# Side-chain swaps in a minibinder against a RelE/ParE family toxin

This site on a Gluconobacter type II toxin-antitoxin system RelE/ParE family toxin poses a mixed chemical problem: its strands carry greasy side chains close to lysines and arginines. A binder has to cover nonpolar surface without leaving charges buried and unpaired.

Target sequence: MSKLQTVVELPEFIKRVRALMSDDDRMALINMLAAMPDAGISLGGGLRKVRFSREGGGKRGGYRTLYVFGGRQMPLFLLTVFAKNYK

Starting 92-residue minibinder: KITLKSLQEFIRLLTKIADENPDEDEEEEDKKFEKLLKKWPGEASFLASQYKKHGKLKGLGKNIMKFKDEDGKEEEMELEIIALNPDLFKDQ

Predicted structure:
């Protein structure tokens, strides 16, 4: 049984997620990263990107989140979130 | 120099890259993110270093994280803690 990763929302992420996602989708994204903090890809410099698709939303591109993760001994920092219009 | 303001600007620029061309191929978008990282190479790691220096987060909900820039100026950023690893909140 693994411990949950601490997840922290920064101000830009808070503003954007409120505008873009339901609370259910936001919590699903946070829970995914809390369980699998390395699910995304590394862009370098400690910056990571992960894909998140709305359940039942079809095959739209969904959302992408940029975050910082450097190990379980520090919080995962959610920097920003944006929608994609394709895929 | 890296400050809380430069971190916030870095985050804003990342967001702008994504918002300006929402139909852009993801590989091309990632190249733009990587180009920005070359110009702003330390801003993401600044969070980790400031957490290590000042990382007294109190628990779930609103927290204040302090930042100390290269000039010694202290700034604060409000943030929200959603999930916990209890080991991160041990007091010394």
């Amino acid at each position: 049984m693994s411990k949950l990763q601490t997840v922290v929302e920064l101000p830009e992420f808070i503003k954007r997620v409120r505008a873009l996602m339901s609370d259910d989708d936001r919590m699903a994204l946070i829970n995914m990263l809390a369980a699998m903090p390395d699910a995304g890809i590394s862009l370098g410099g400690g910056l990571r990107k992960v894909r998140f698709s709305r359940e039942g939303g079809g095959k739209r591109g969904g959302y992408r989140t940029l975050y910082v993760f450097g190990g379980r001994q520090m919080p995962l920092f959610l920097l920003t979130v944006f929608a994609k219009n394709y895929k | 120099k890296i400050t809380l303001k430069s971190l916030q600007e870095f985050i804003r620029l990342l967001t702008k890259i994504a918002d300006e061309n929402p139909d852009e191929d993801e590989e091309e978008e990632d190249k733009k993110f990587e180009k920005l990282l070359k110009k702003w190479p330390g801003e993401a790691s600044f969070l980790a270093s400031q957490y290590k220096k000042h990382g007294k987060l109190k628990g779930l909900g609103k927290n204040i994280m302090k930042f100390k820039d290269e000039d010694g100026k202290e700034e604060e950023m409000e943030l929200e803690i959603i999930a916990l690893n209890p080991d991160l909140f041990k007091d010394q």

All structures and outcomes here come from computational predictions of the interface, not from measurements. Each mutant is made from the running best, initially the starting design, and compared with it.

## E80→R/I82→F

E80→R/I82→F is predicted to be neutral. Both positions keep the backbone hydrogen bonds that pair binder strand 2 with target V7 and E9. R80 adds a salt bridge to E9 but approaches target R18 and R26, so repulsion may offset attraction. F82, like the isoleucine, rests against target M27 and I30.

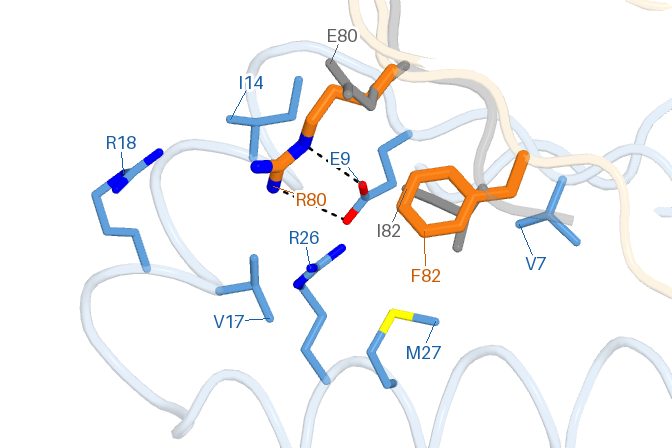
E80→R/I82→F near target E9, R18, R26 and M27, with old side chains gray, new ones orange and target residues blue. Dashes in these pictures mark polar contacts in a single prediction; the text counts only contacts that most of the models share.

## D19→G/L47→V/E80→D

The prediction for D19→G/L47→V/E80→D is also neutral. Glycine in helix 1 gives up a salt bridge to target R16, and valine in helix 3 reaches target F77 but no longer L10. D80 keeps its backbone bond while bringing a like charge near target E9. These losses appear tolerable.

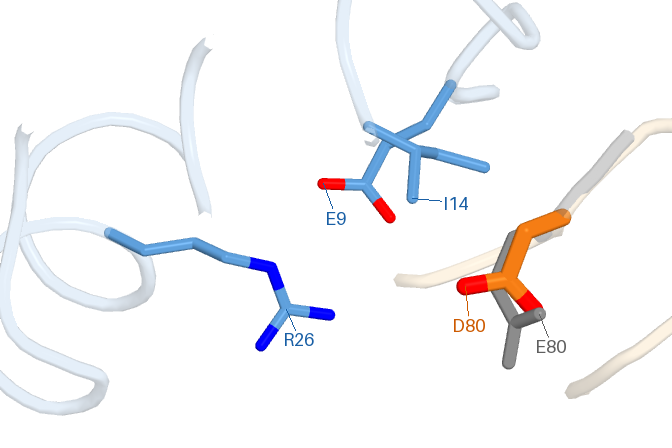
E80→D beside target E9, I14 and R26.

## I11→W

I11→W is predicted to make no appreciable difference. In helix 1, the isoleucine meets target E12 and L79, and the larger indole extends to L10 and P11. Binder M77 meanwhile loses target L10, suggesting that contact is partly just redistributed.

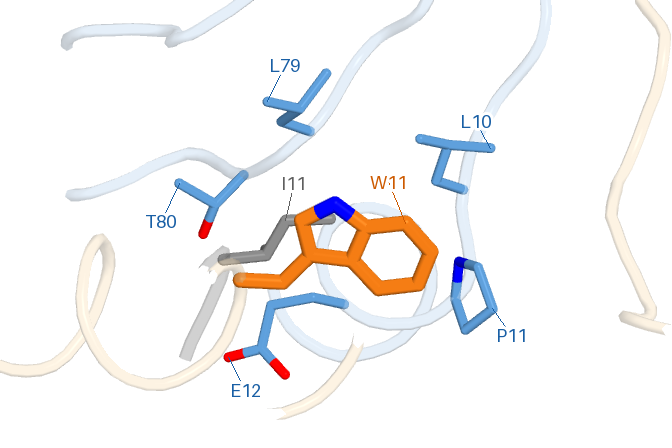
I11→W among target L10, P11, E12 and L79.

## F10→K/E29→P

F10→K/E29→P is predicted to be deleterious. E29, in helix 2, lies against target F82 and forms a salt bridge with K84; proline does neither and, lacking an amide hydrogen, may disturb the helix. K10 loses the phenylalanine's faint contact with target L47. The whole binder shifts, and neither swap can be blamed alone.

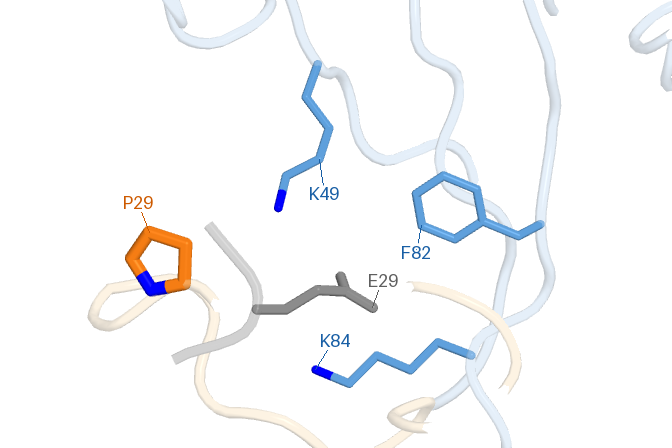
E29→P near target K49, F82 and K84.

## D23→Y/N85→S

The loop swaps D23→Y/N85→S come out neutral in the prediction. Y23 leans against target N85 and K87, where aspartate only grazed the former, but covering these polar residues brings no evident advantage. Binder position 85 bonds to target T6 through its backbone, which serine preserves.

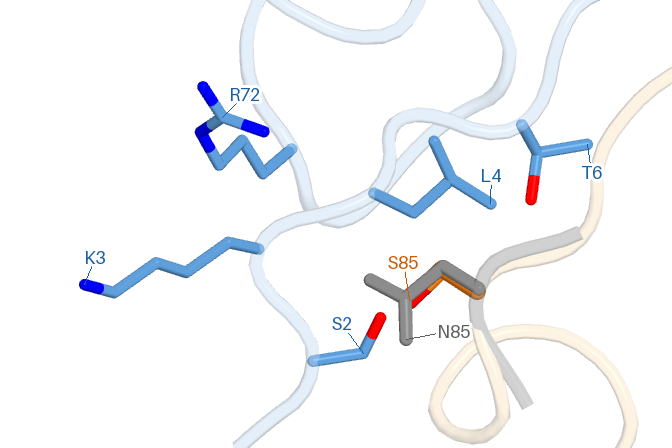
Binder N85→S beside target K3, L4 and T6.

## A18→I/D30→F/F33→V

A deleterious effect is predicted for A18→I/D30→F/F33→V. In helix 2, F33 spans target L43, L66 and F82, whereas valine reaches only L43. F30 stays against L43 but forfeits the aspartate's salt bridge to target K49. Either loss could outweigh the new contact between binder I18 and target L66.

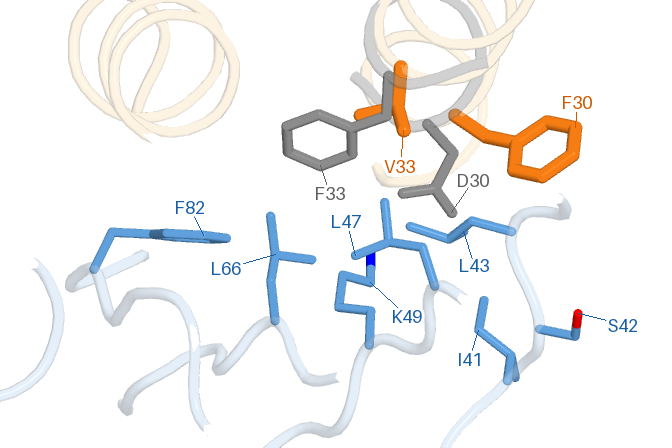
D30→F and F33→V with target L43, K49, L66 and F82.

## D19→Q/E29→Y

D19→Q/E29→Y leaves predicted binding about the same. The salt bridges to target R16 and K84 both disappear, although Y29 lies along K84. Neither bridge seems essential, so the earlier F10→K/E29→P penalty probably involves more than the missing glutamate charge.

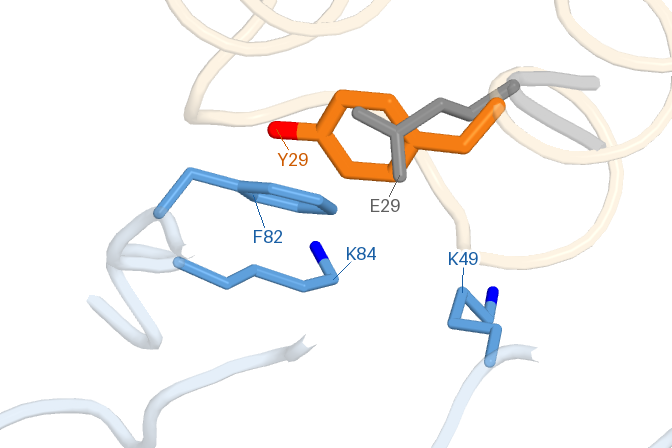
E29→Y near target K49, F82 and K84.

## A44→I

A44→I is predicted to be beneficial and becomes the running best. The alanine in helix 3 touches only target G46, while isoleucine reaches the side chains of target L47 and V68. This lone swap likely helps by filling a hydrophobic space that a methyl group leaves open.

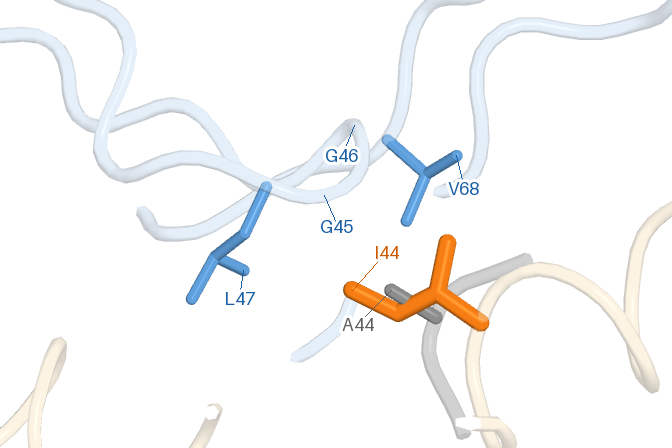
A44→I beside target G46, L47 and V68.

## A48→L

With I44 in place, A48→L is predicted to be neutral and is not kept. One turn further along helix 3, leucine retains the alanine's contact with target M74 and adds V68 and F77. The chemistry looks well matched, and the contacts do not explain the lack of gain.

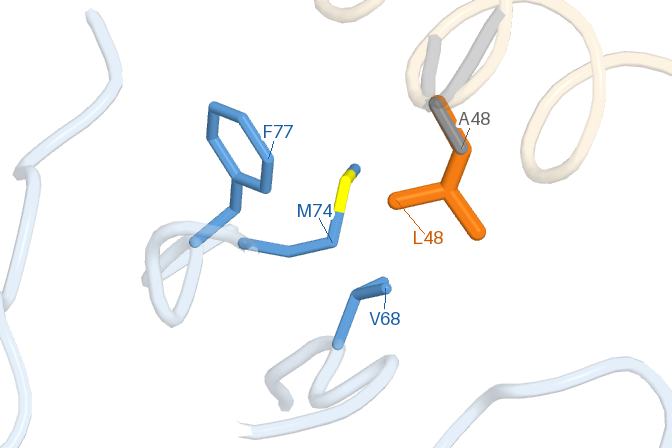
A48→L with target V68, M74 and F77.

## E24→P/L37→H

For E24→P/L37→H, the predicted effect is neutral. In the binder loop, P24 settles against target K84 and Y86, where glutamate made little contact. H37, in helix 2, keeps the leucine's contacts with target G44 and L47 and hydrogen-bonds to the G44 backbone, perhaps just repaying the cost of burying a polar ring.

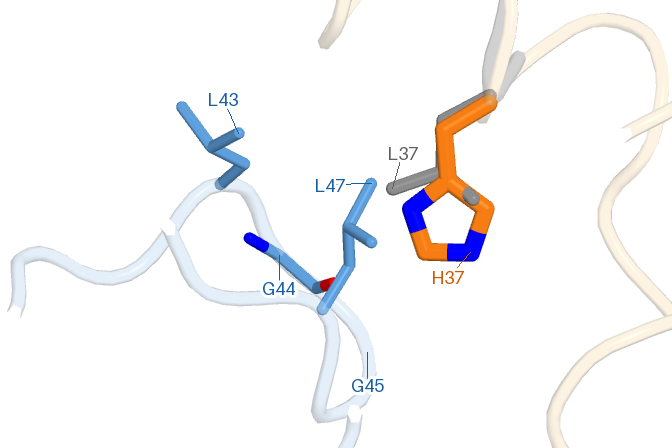
L37→H beside target G44, G45 and L47.

## F33→L/Y51→F/I82→T

F33→L/Y51→F/I82→T is predicted to be on a par with the running best. L33 loses target F82 but, unlike the earlier valine, holds both L43 and L66. F51 covers target M74, P75 and F77 as tyrosine does, suggesting the hydroxyl is dispensable. T82 stays against target M27 and I30 and adds hydrogen bonds to E9 and R26.

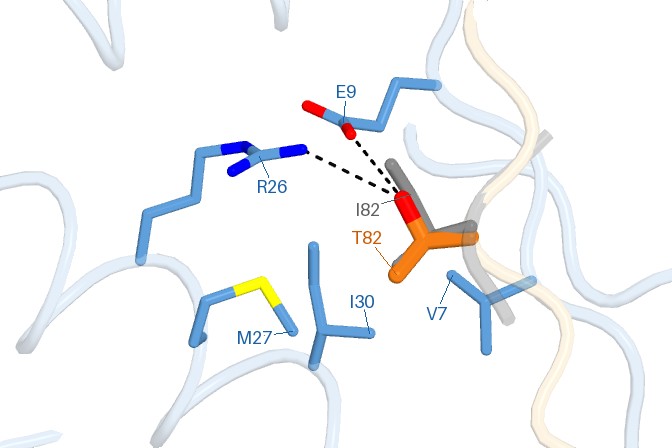
I82→T among target E9, R26, M27 and I30.

## D91→N

D91→N is predicted to be neutral. Neither side chain at this helix 4 position makes lasting contact with the target, so removing the charge presumably changes little at the interface.

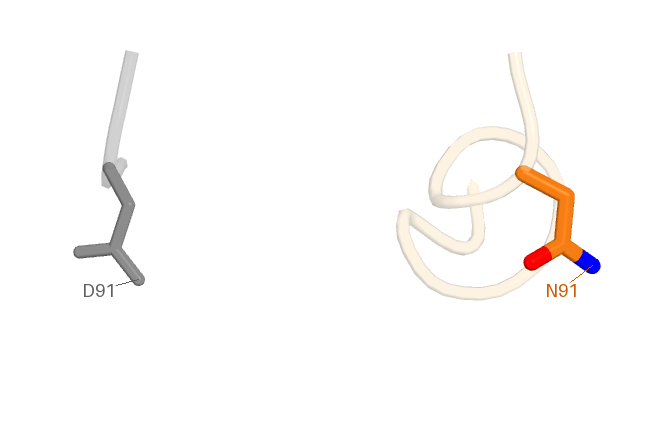
D91→N with the old binder laid onto the new pose and no target residue close enough to draw.

## I11→S/E26→Q/E78→W

The mutant I11→S/E26→Q/E78→W is predicted to be deleterious. E26, in helix 2, forms salt bridges with target K49, R51 and R64, and uncharged glutamine only skims this cluster. S11 still meets target E12 and L79, but offers less nonpolar surface. W78, in strand 2, loses a marginal contact with target P11. The lost charge pairing is a plausible cause, though no mutant isolates it.

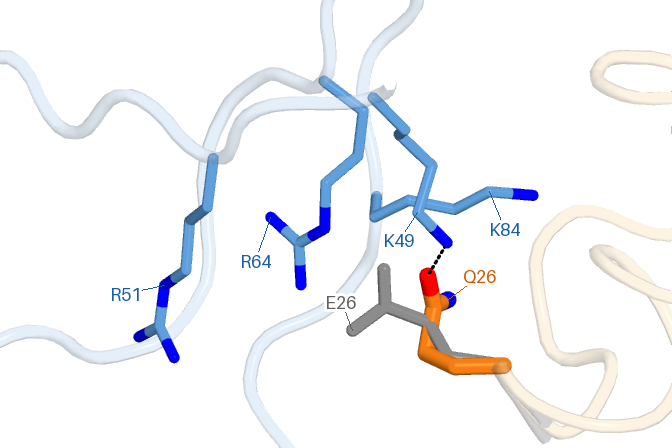
E26→Q facing target K49, R51 and R64.

## A48→L/I81→V

A48→L/I81→V is beneficial in the prediction, and both swaps join I44 in the running best. L48 again extends from target M74 to V68 and F77, while V81, like the isoleucine, only brushes target T6, V7 and V8. Since A48→L alone is neutral, the gain seems to need the valine, for reasons its contacts do not reveal.

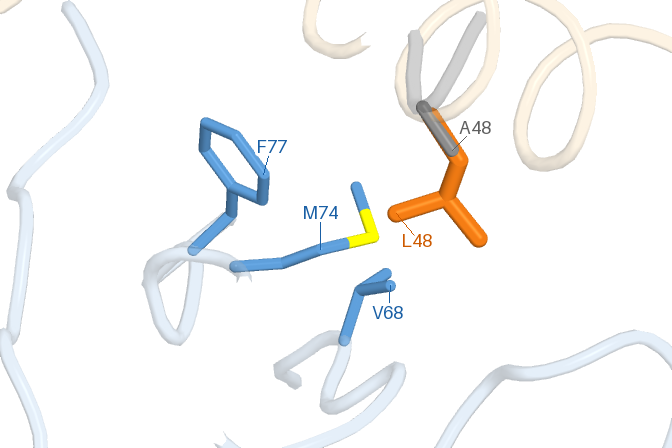
A48→L beside target V68, M74 and F77.

## V81→L/I82→S/D91→N

V81→L/I82→S/D91→N is predicted to be beneficial, and all three swaps carry forward. L81 sits against target T6 and V8, which valine hardly reached. S82 gives up target M27 but keeps I30 and the backbone bond to V7, and gains a hydrogen bond to E9. N91 just grazes target Q73. As D91→N alone is neutral, the strand swaps are the likelier contributors, although their shares cannot be separated.

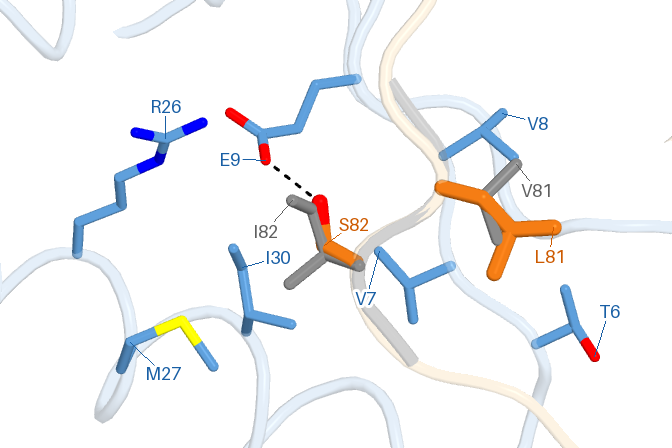
V81→L and I82→S along target T6, V7, V8 and E9.

## E34→R/L48→A

E34→R/L48→A is predicted to be neutral and is not adopted. In helix 2, R34 bonds to the backbone of target S42 and lies against L43, which glutamate scarcely touched. A48 withdraws from target V68 and F77. The effects may cancel, or leucine at 48 may simply add little, as its single swap suggests.

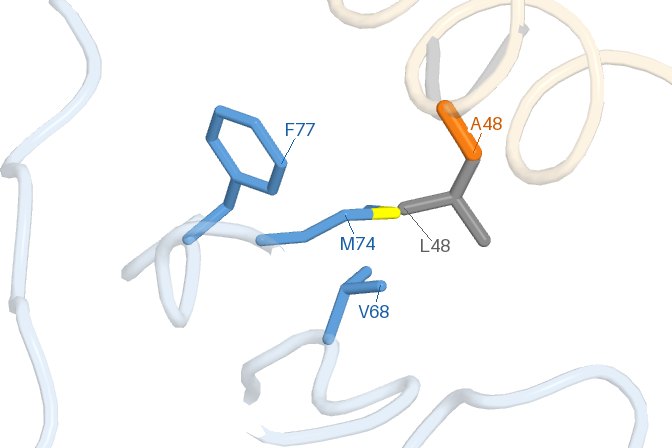
L48→A near target V68, M74 and F77.

## What the target wants from a binder

The overall best design carries A44→I/A48→L/I81→L/I82→S/D91→N. It is predicted to be far better than the start, and its interface is modelled with confidence.

Final sequence: KITLKSLQEFIRLLTKIADENPDEDEEEEDKKFEKLLKKWPGEISFLLSQYKKHGKLKGLGKNIMKFKDEDGKEEEMELELSALNPDLFKNQ

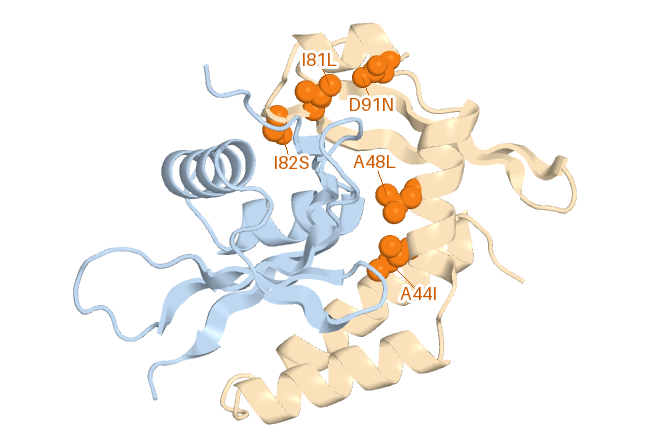
The whole final complex, with the target pale blue, the binder pale orange and side chains that differ from the start as orange spheres.

The predictions favor hydrophobic cover over the target's strands. The clearest case is isoleucine at binder position 44, reaching target L47 and V68. Phenylalanine or leucine at binder 33 covers target L43 and L66, and an aromatic ring at binder 51 covers target M74, P75 and F77. Leucine fits at binder 48, though its own contribution is uncertain.

Along target V7 to E9, the favored designs keep backbone pairing through binder positions 80, 82 and 83. The side chains at 80 and 82 tolerate variety, and the best design combines leucine at 81 with a small hydroxyl side chain at 82. Opposite the basic cluster around target K49 and R64, the predictions favor retaining binder E26 and D30, whereas the salt bridges from binder 19 and 29 appear expendable.

The swaps to avoid, each seen only in combination, are those that remove the charge at binder 26 or 30, shrink binder 11 to serine or 33 to valine, or introduce lysine at 10 with proline at 29 in helix 2. Extra bulk alone is often neutral, even when it touches more of the target.